# Minibinder variants against ribonuclease VapC

The target was ribonuclease VapC from Thermoprotei.

Target sequence: MSPRRFIDSNVFVYVLSADPRFSPRALAILEDAENGSYEAYTSTLVVSQVLAHLERRRRRRALIAFLDYLEEAPIEVVETTIGDYLEARRLAEEASLELTGMWDDLVIAAQMKRLRIEEIYSNDRDFDKIPGIRRLF

Starting binder sequence: EEEKPDPTDVTENSTEEEVKKRLKLMYSFIARAKKRSPRLYKLLKNLLKEKIKRPKAILKYVKKFKN

Predicted starting complex, target first:
Amino acid sequence: MSPRRFIDSNVFVYVLSADPRFSPRALAILEDAENGSYEAYTSTLVVSQVLAHLERRRRRRALIAFLDYLEEAPIEVVETTIGDYLEARRLAEEASLELTGMWDDLVIAAQMKRLRIEEIYSNDRDFDKIPGIRRLF
Amino acid sequence: EEEKPDPTDVTENSTEEEVKKRLKLMYSFIARAKKRSPRLYKLLKNLLKEKIKRPKAILKYVKKFKN
Repeated sequence: MSPRRFIDSNVFVYVLSADPRFSPRALAILEDAENGSYEAYTSTLVVSQVLAHLERRRRRRALIAFLDYLEEAPIEVVETTIGDYLEARRLAEEASLELTGMWDDLVIAAQMKRLRIEEIYSNDRDFDKIPGIRRLF
Repeated sequence: EEEKPDPTDVTENSTEEEVKKRLKLMYSFIARAKKRSPRLYKLLKNLLKEKIKRPKAILKYVKKFKN
């Protein structure tokens, strides 16, 4: 049975930039989604983060190409709901975490909880602070 | 309008060897995608053509003006 794993924005960004430090690892993560080594999930929040990054770098062709890729890739893109934000607030209270600087991570954690996903591919060590989440990278 | 350089990328202060290594990474990255995934190749092929322009210009500069 293939594990279910969430993909954070930095994985996509490393691939799209051919990052000298992390792009080989990030590409392997996306290859493994394609070959079925795990069931891959991300969300519209992550998509927005990647698009904003590409816009800030003035990479307009990459922005369109990324959306085309997501349309066909074997990665489930889930909606972001107001409930995810309300759950993020609850998670922060339970974990005694500050919302400032962690809003996006906590919303992603809320989405993972709603989907019953415990593992995330991310180079963001802030996920280590969130109970019930195992960060892979 | 031009793409902004990544802060971790090579510069005119990089050594020739560092710039060559960056270019080899980018070419091998595209080649790997081509071998393994038509979808990832489609994503990366044209995107990295544009990104390769700056390191190529830096290599030309380093070869001519820093030695």

All structures and binding effects were computed rather than measured, and these predictions may be mistaken.

## 1. Arg22 to Val

Binder Arg22, in the first helix, had hydrogen-bonded to the backbone of target Ser17 and Ala18. With Val there, the design ranked about level with the start, which remained the current lead. Val only grazed target Ala18, and the binder shifted, gaining backbone hydrogen bonds to target Glu34 that may have offset the losses.

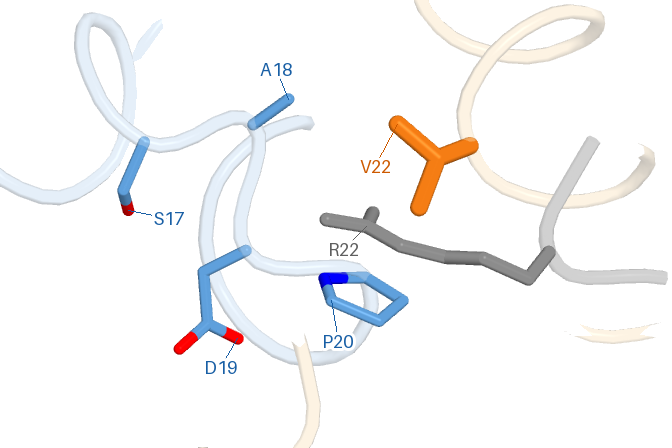
Arg22 to Val beside target Ser17 and Ala18, with the old side chain gray, the new one orange and target residues blue. In every panel, a dashed line is a polar contact in that particular model; the description keeps to bonds found in a majority of the models.

## 2. Lys4 to Glu and Ser37 to Arg

Lys4, in the binder's N-terminal loop, had lain against target Arg57 and Arg58, pairing backbones with Arg57. Binder Ser37, between the helices, had hydrogen-bonded to target Glu34. The double mutant ranked far lower than the current lead. It could not be placed reliably on the target, so neither mutation could be singled out.

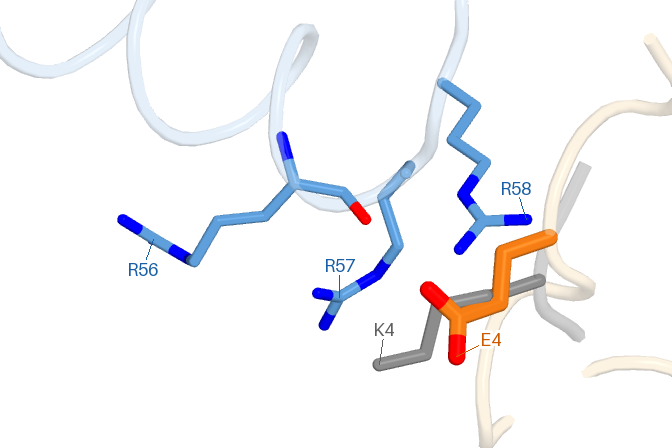
Lys4 to Glu, with target Arg56, Arg57 and Arg58.

## 3. Glu1 to Asp

The binder's first residue had rested on target Arg58 and formed a salt bridge with it. Shortening it to Asp left the ranking essentially unchanged, and the mutation was not kept. Asp paired with target Arg60 instead, suggesting that either arginine could serve this end of the chain.

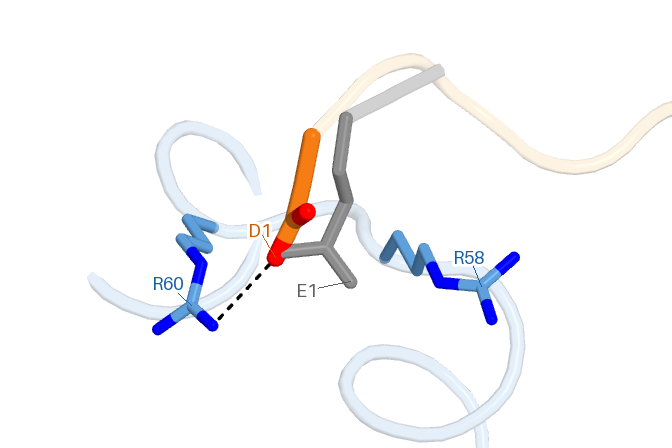
Glu1 to Asp, with target Arg58 and Arg60.

## 4. Arg22 to Phe and Leu44 to Ile

Binder Arg22 had bonded to the target backbone at Ser17 and Ala18, while Leu44, in the second helix, had touched target Val15. This design ranked far lower. Phe found no lasting partner, Ile met target Leu27 instead, and binder Lys4 lost its hold on target Arg57. Since Val22 had been tolerated, losing the arginine's hydrogen bonds seemed an incomplete explanation.

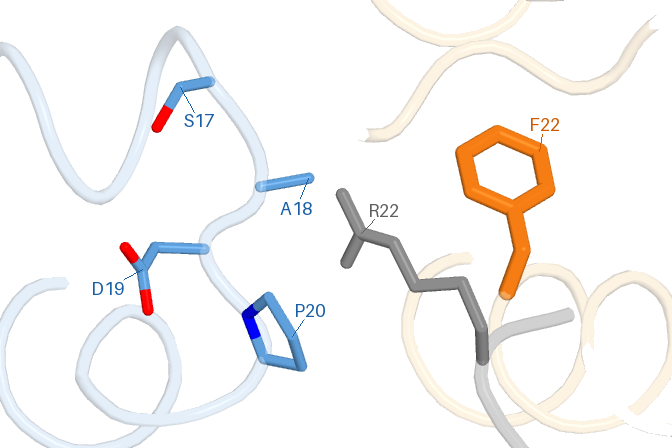
Arg22 to Phe near target Ser17 through Pro20.

## 5. Asp6 to Trp and Leu47 to Met

Asp6, in the binder's N-terminal loop, had formed a salt bridge with target Arg57, and Leu47, in the second helix, had sat against target Ala62. Together the mutations ranked lower than the current lead. Met reached target Leu16 as well as Ala62, but Trp made no stable contact. The lost charge pair, the longer side chain at 47, or both may have been responsible.

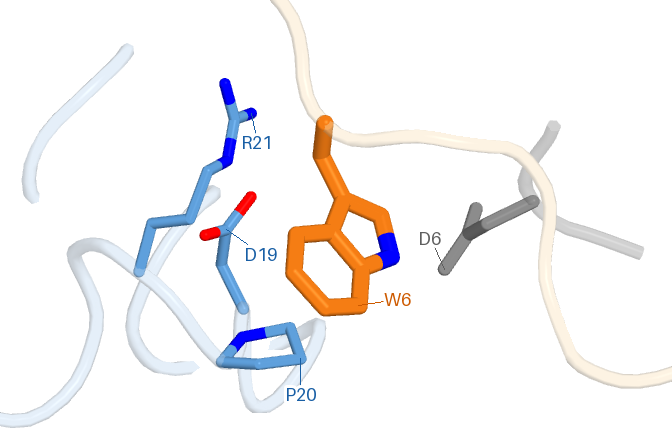
Asp6 to Trp near target Asp19, Pro20 and Arg21, with the old binder laid onto the new pose.

## 6. Pro5 to Asn and Arg32 to Trp

Binder Pro5 had only brushed target Arg57, whereas Arg32, in the first helix, had leaned on target Leu27 and paired with Glu31. The resulting design ranked lower. Asn had no consistent partner, and Trp touched both of those target residues without replacing the salt bridge. That loss may have mattered, although removing proline could also have loosened the loop.

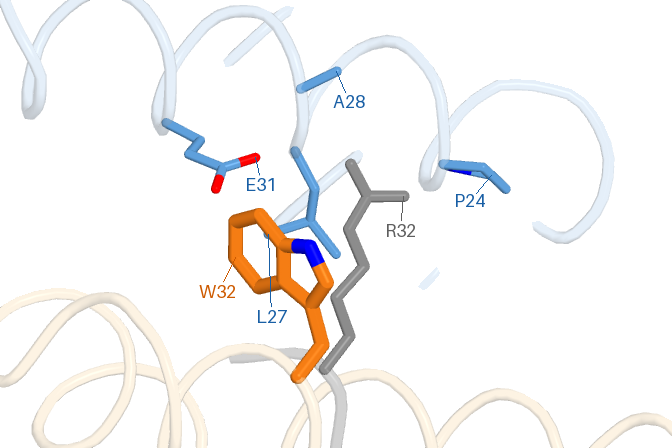
Arg32 to Trp, with target Pro24, Leu27, Ala28 and Glu31.

## 7. Arg32 to Tyr and Leu44 to Trp

Binder Arg32 had contacted target Leu27 and Glu31, and binder Leu44 had met target Val15. With aromatic residues at both sites, the design ranked far lower. Tyr lay against target Pro24 and Leu27, and Trp reached Val15, Leu16, Leu30 and Tyr69. However, the salt bridges to target Glu31 and the hydrogen bonds from binder Arg22 disappeared, so the added bulk may have displaced useful polar contacts.

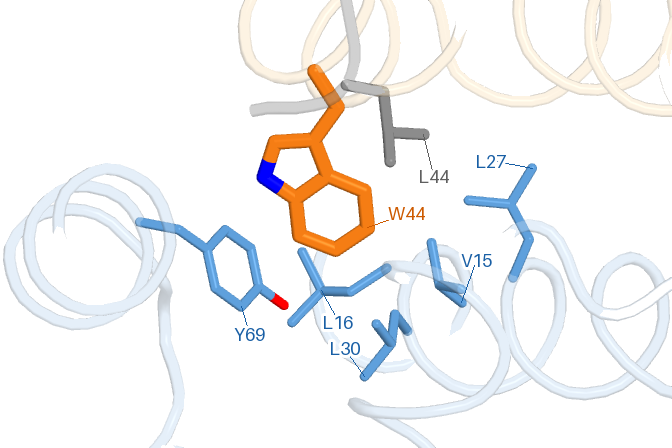
Leu44 to Trp among target Val15, Leu16, Leu27, Leu30 and Tyr69.

## 8. Arg22 to Glu and Leu25 to Val

In the binder's first helix, Arg22 had bonded to the backbone of target Ser17 and Ala18, and Leu25 had covered target Pro20. The pair of mutations ranked lower. Val still reached Pro20, but Glu made no lasting contact. A negative charge near target Asp19 may have been unfavorable, though its effect could not be separated from that of the shorter Val25.

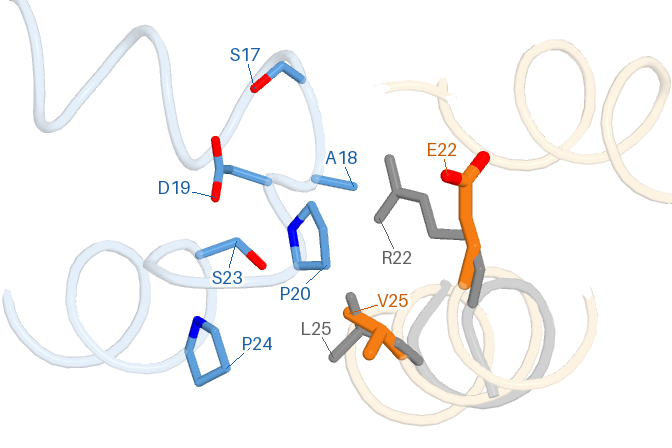
Arg22 to Glu and Leu25 to Val, with target Ser17, Ala18, Asp19 and Pro20.

## 9. Leu43 to Asn and Glu50 to Asp

In the binder's second helix, Leu43 had nestled against target Leu16, Ala65 and Tyr69, and Glu50 had paired with target Arg61. The design ranked about the same as the current lead and was not carried forward. Asn kept the Tyr69 contact and hydrogen-bonded to target Glu72, while Asp preserved the salt bridge. The new hydrogen bond may have compensated for reduced hydrophobic packing.

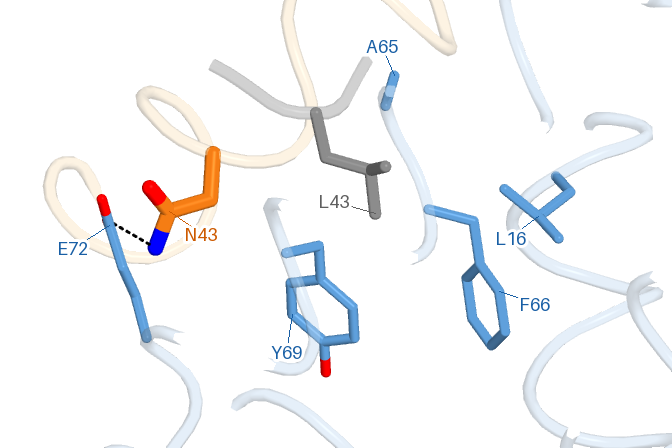
Leu43 to Asn, with target Leu16, Ala65, Tyr69 and Glu72.

## 10. Glu2 to Trp and Ser37 to Asn

Both binder positions lay in loops, where Glu2 had skimmed target Arg58 and Ser37 had hydrogen-bonded to target Glu34. This design ranked far lower, and its position on the target was uncertain. Both designs that replaced Ser37 behaved this way, hinting that the turn needed a small residue, but each also carried another mutation.

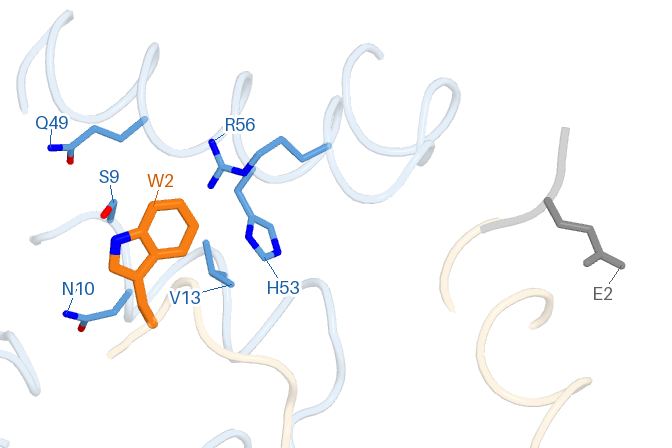
Glu2 to Trp near target Asn10, His53 and Arg56, with the variant laid onto the earlier design's pose.

## 11. Leu40 to Phe

Leu40, early in the binder's second helix, had been surrounded by target Leu27, Leu30, Glu31, Glu34 and Tyr69. The Phe variant ranked far lower. No dependable arrangement of the complex emerged, probably because the larger, rigid ring did not fit a site that enclosed leucine closely.

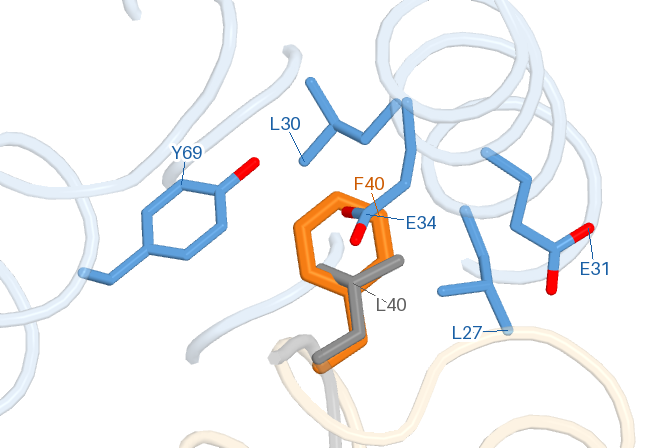
Leu40 to Phe, with target Leu27, Leu30, Glu31, Glu34 and Tyr69.

## 12. Glu50 to Asn

Binder Glu50 had lain along target Arg61 in a salt bridge. With neutral Asn, the design ranked higher and became the current lead. Asn hardly engaged Arg61, which paired with binder Glu3 instead. Binder Pro7 gained a backbone hydrogen bond to target Arg59, and binder Lys4 left target Arg57. The benefit may have come from this loop rearrangement rather than from any contact made by Asn.

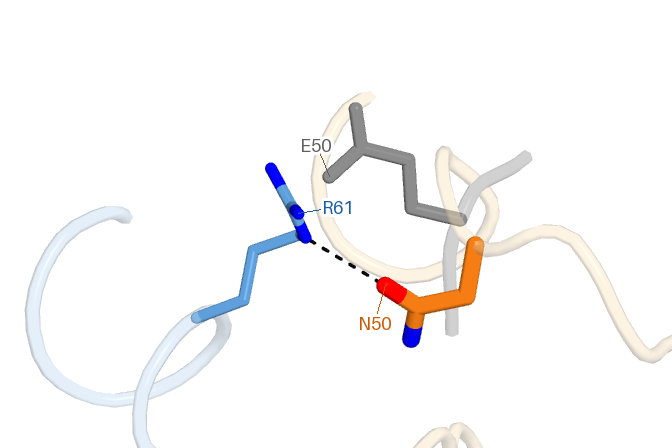
Glu50 to Asn beside target Arg61, with the old binder laid onto the new pose.

## 13. Phe29 to Leu

In the current lead, Phe29 of the first helix had rested on target Ser23, Pro24 and Leu27. Replacing it with Leu gave a design that ranked far lower. Leu kept those neighbors and added Ala18, so local contacts did not explain the drop. Farther away, binder Pro7 and Asp9 lost bonds to target Arg59, and Asp9 to target His53, which may have contributed.

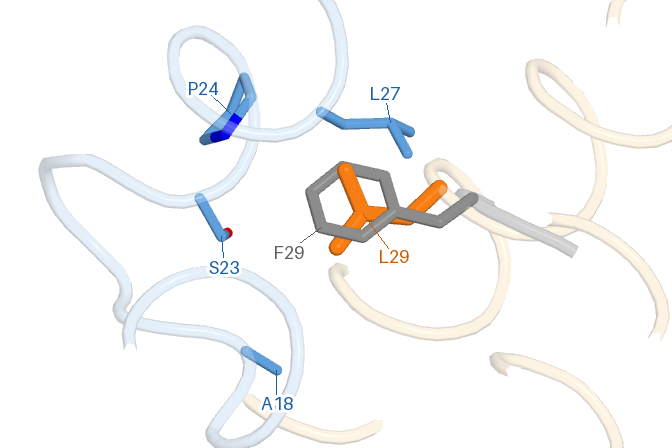
Phe29 to Leu, with target Ala18, Ser23, Pro24 and Leu27.

## 14. Phe29 to Ala and Arg32 to Ile

Binder Phe29 had spanned target Ser23, Pro24 and Leu27, and Arg32, a helical turn away, had touched target Leu27 and paired with Glu31. The double mutant ranked lower than the current lead. Ala reached only Leu27, and Ile scarcely met Glu31. Reduced packing and the missing salt bridge were both plausible causes.

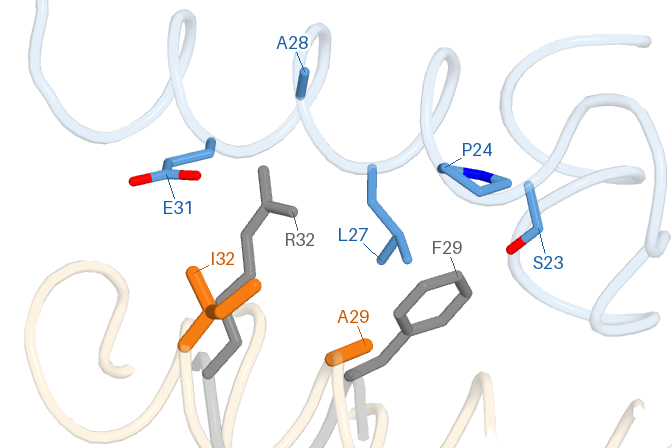
Phe29 to Ala and Arg32 to Ile, with target Ser23, Pro24, Leu27 and Glu31.

## 15. Leu47 to Ala

Binder Leu47 had contacted target Leu16 and Ala62. Trimmed to Ala, the design ranked far higher and became the current lead, retaining Asn50. Ala stayed against Ala62 and made a backbone hydrogen bond to target Arg59. Binder Glu3 returned to that arginine, and binder Lys4 again paired backbones with target Arg57. The smaller side chain probably let the second helix settle against the target's arginine-rich loop.

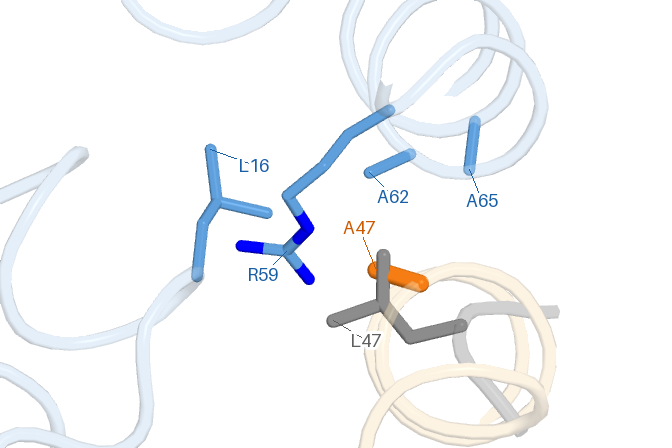
Leu47 to Ala, with target Leu16, Arg59, Ala62 and Ala65.

## 16. Phe29 to Leu and Lys51 to Thr

Binder Phe29 had covered target Ser23, Pro24 and Leu27. Lys51, in the second helix, had touched target Ser17 and sat near the similarly charged Arg59. The combination ranked higher, and both mutations joined the current lead. Leu contacted target Ala18, Ser23 and Leu27, while Thr hydrogen-bonded to Arg59.

Exchanging charge repulsion for a hydrogen bond was a plausible benefit, especially as Leu29 alone had ranked far lower in design 13. However, that design lacked Ala47, and Thr51 was never tried alone, so the credit remained uncertain.

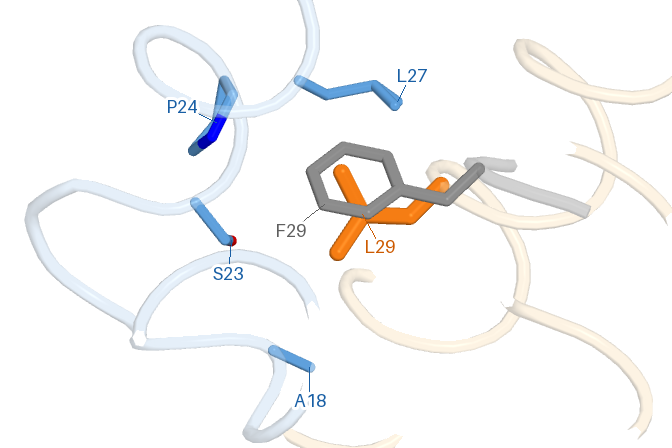
Phe29 to Leu beside target Ala18, Ser23, Pro24 and Leu27.

## 17. Asn50 to Tyr

Binder Asn50 had made only glancing contact with target Arg61. With Tyr, the design ranked far lower than the current lead. Tyr engaged Arg61 just as little, but the binder's N-terminal loop changed partners: Glu3 and Lys4 lost contacts with target Arg59 and Arg57, which paired with binder Asp6 and Asp9 instead. The bulky ring may have acted indirectly through this rearrangement.

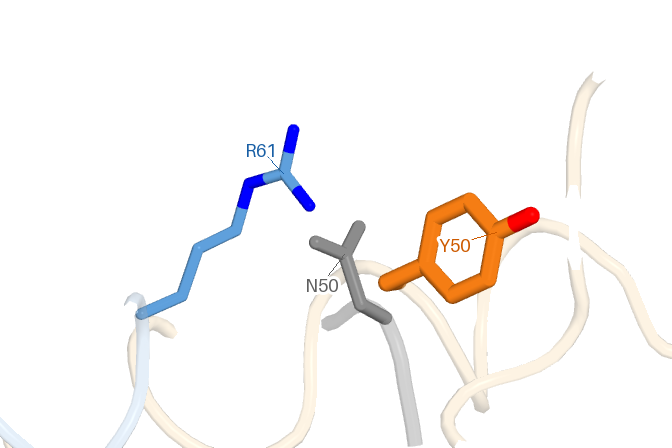
Asn50 to Tyr beside target Arg61.

## 18. Arg22 to Gln

Binder Arg22 had hydrogen-bonded to the backbone of target Ser17 and Ala18 and also rested against Ala18. The Gln variant ranked far lower. Only the bond to Ala18 survived. Because Val had been tolerated in the starting design, where the binder shifted, the value of arginine's contacts probably depended on the pose and the surrounding sequence.

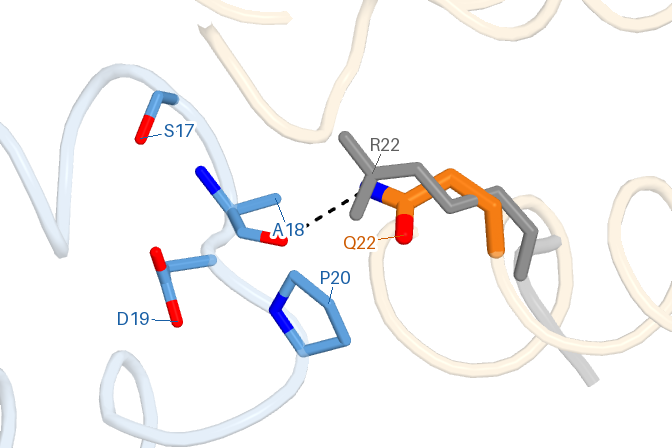
Arg22 to Gln, with target Ser17, Ala18, Asp19 and Pro20.

## 19. Leu25 to Arg

Binder Leu25 had lain against target Pro20. Changing it to Arg produced a design that ranked far lower. Arg still touched Pro20 and added a hydrogen bond to its backbone, so the contacts offered no clear explanation. Partly burying a charge may have cost more than that bond returned.

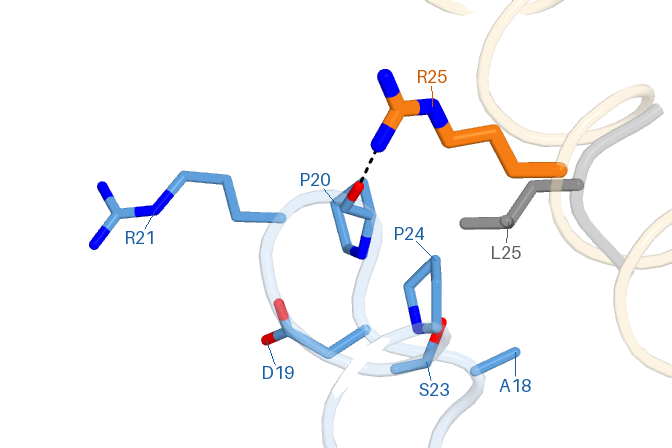
Leu25 to Arg, with target Asp19, Pro20, Arg21 and Pro24.

## The final design

Design 16 was the best overall and ranked far higher than the start, with a confidently predicted interface. It carried Phe29 to Leu, Leu47 to Ala, Glu50 to Asn and Lys51 to Thr.

Final binder sequence: EEEKPDPTDVTENSTEEEVKKRLKLMYSLIARAKKRSPRLYKLLKNALKNTIKRPKAILKYVKKFKN

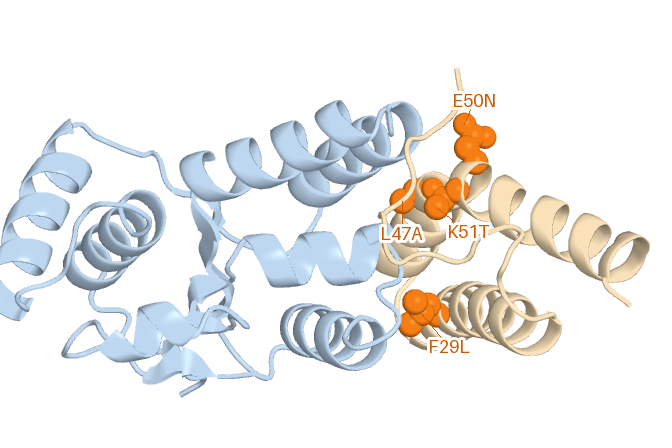
The final complex, with the target pale blue, the binder pale orange and side chains that differ from the start as orange spheres.

## What the target wanted from a binder

The predictions favored a hydrophobic center of moderately sized side chains. Binder Leu40 sat among target Leu27, Leu30 and Tyr69, supported by binder Leu43 and Leu44, while binder Leu25 and Leu29 covered target Pro20 and Leu27. Position 43 tolerated Asn alongside Asp50, and Leu29 was favored only in the company of Ala47 and Thr51.

Around this center, the favored design matched the target's polar groups. Binder Arg32, Arg36, Ser37 and Arg39 met target Glu31 and Glu34, and binder Arg22 bonded to the target backbone at Ser17 and Ala18. Facing the target's arginine-rich stretch, binder Glu3 supplied a salt bridge and Lys4 a backbone pairing, while the predictions preferred small Ala at 47 and compact, neutral polar residues at 50 and probably 51.

The predictions argued against aromatic residues at binder positions 40 and 50, Arg at 25 and, in the final design, Gln at 22. Replacing Arg32, Ser37 or Leu44 also looked unfavorable, although that evidence came only from paired mutations.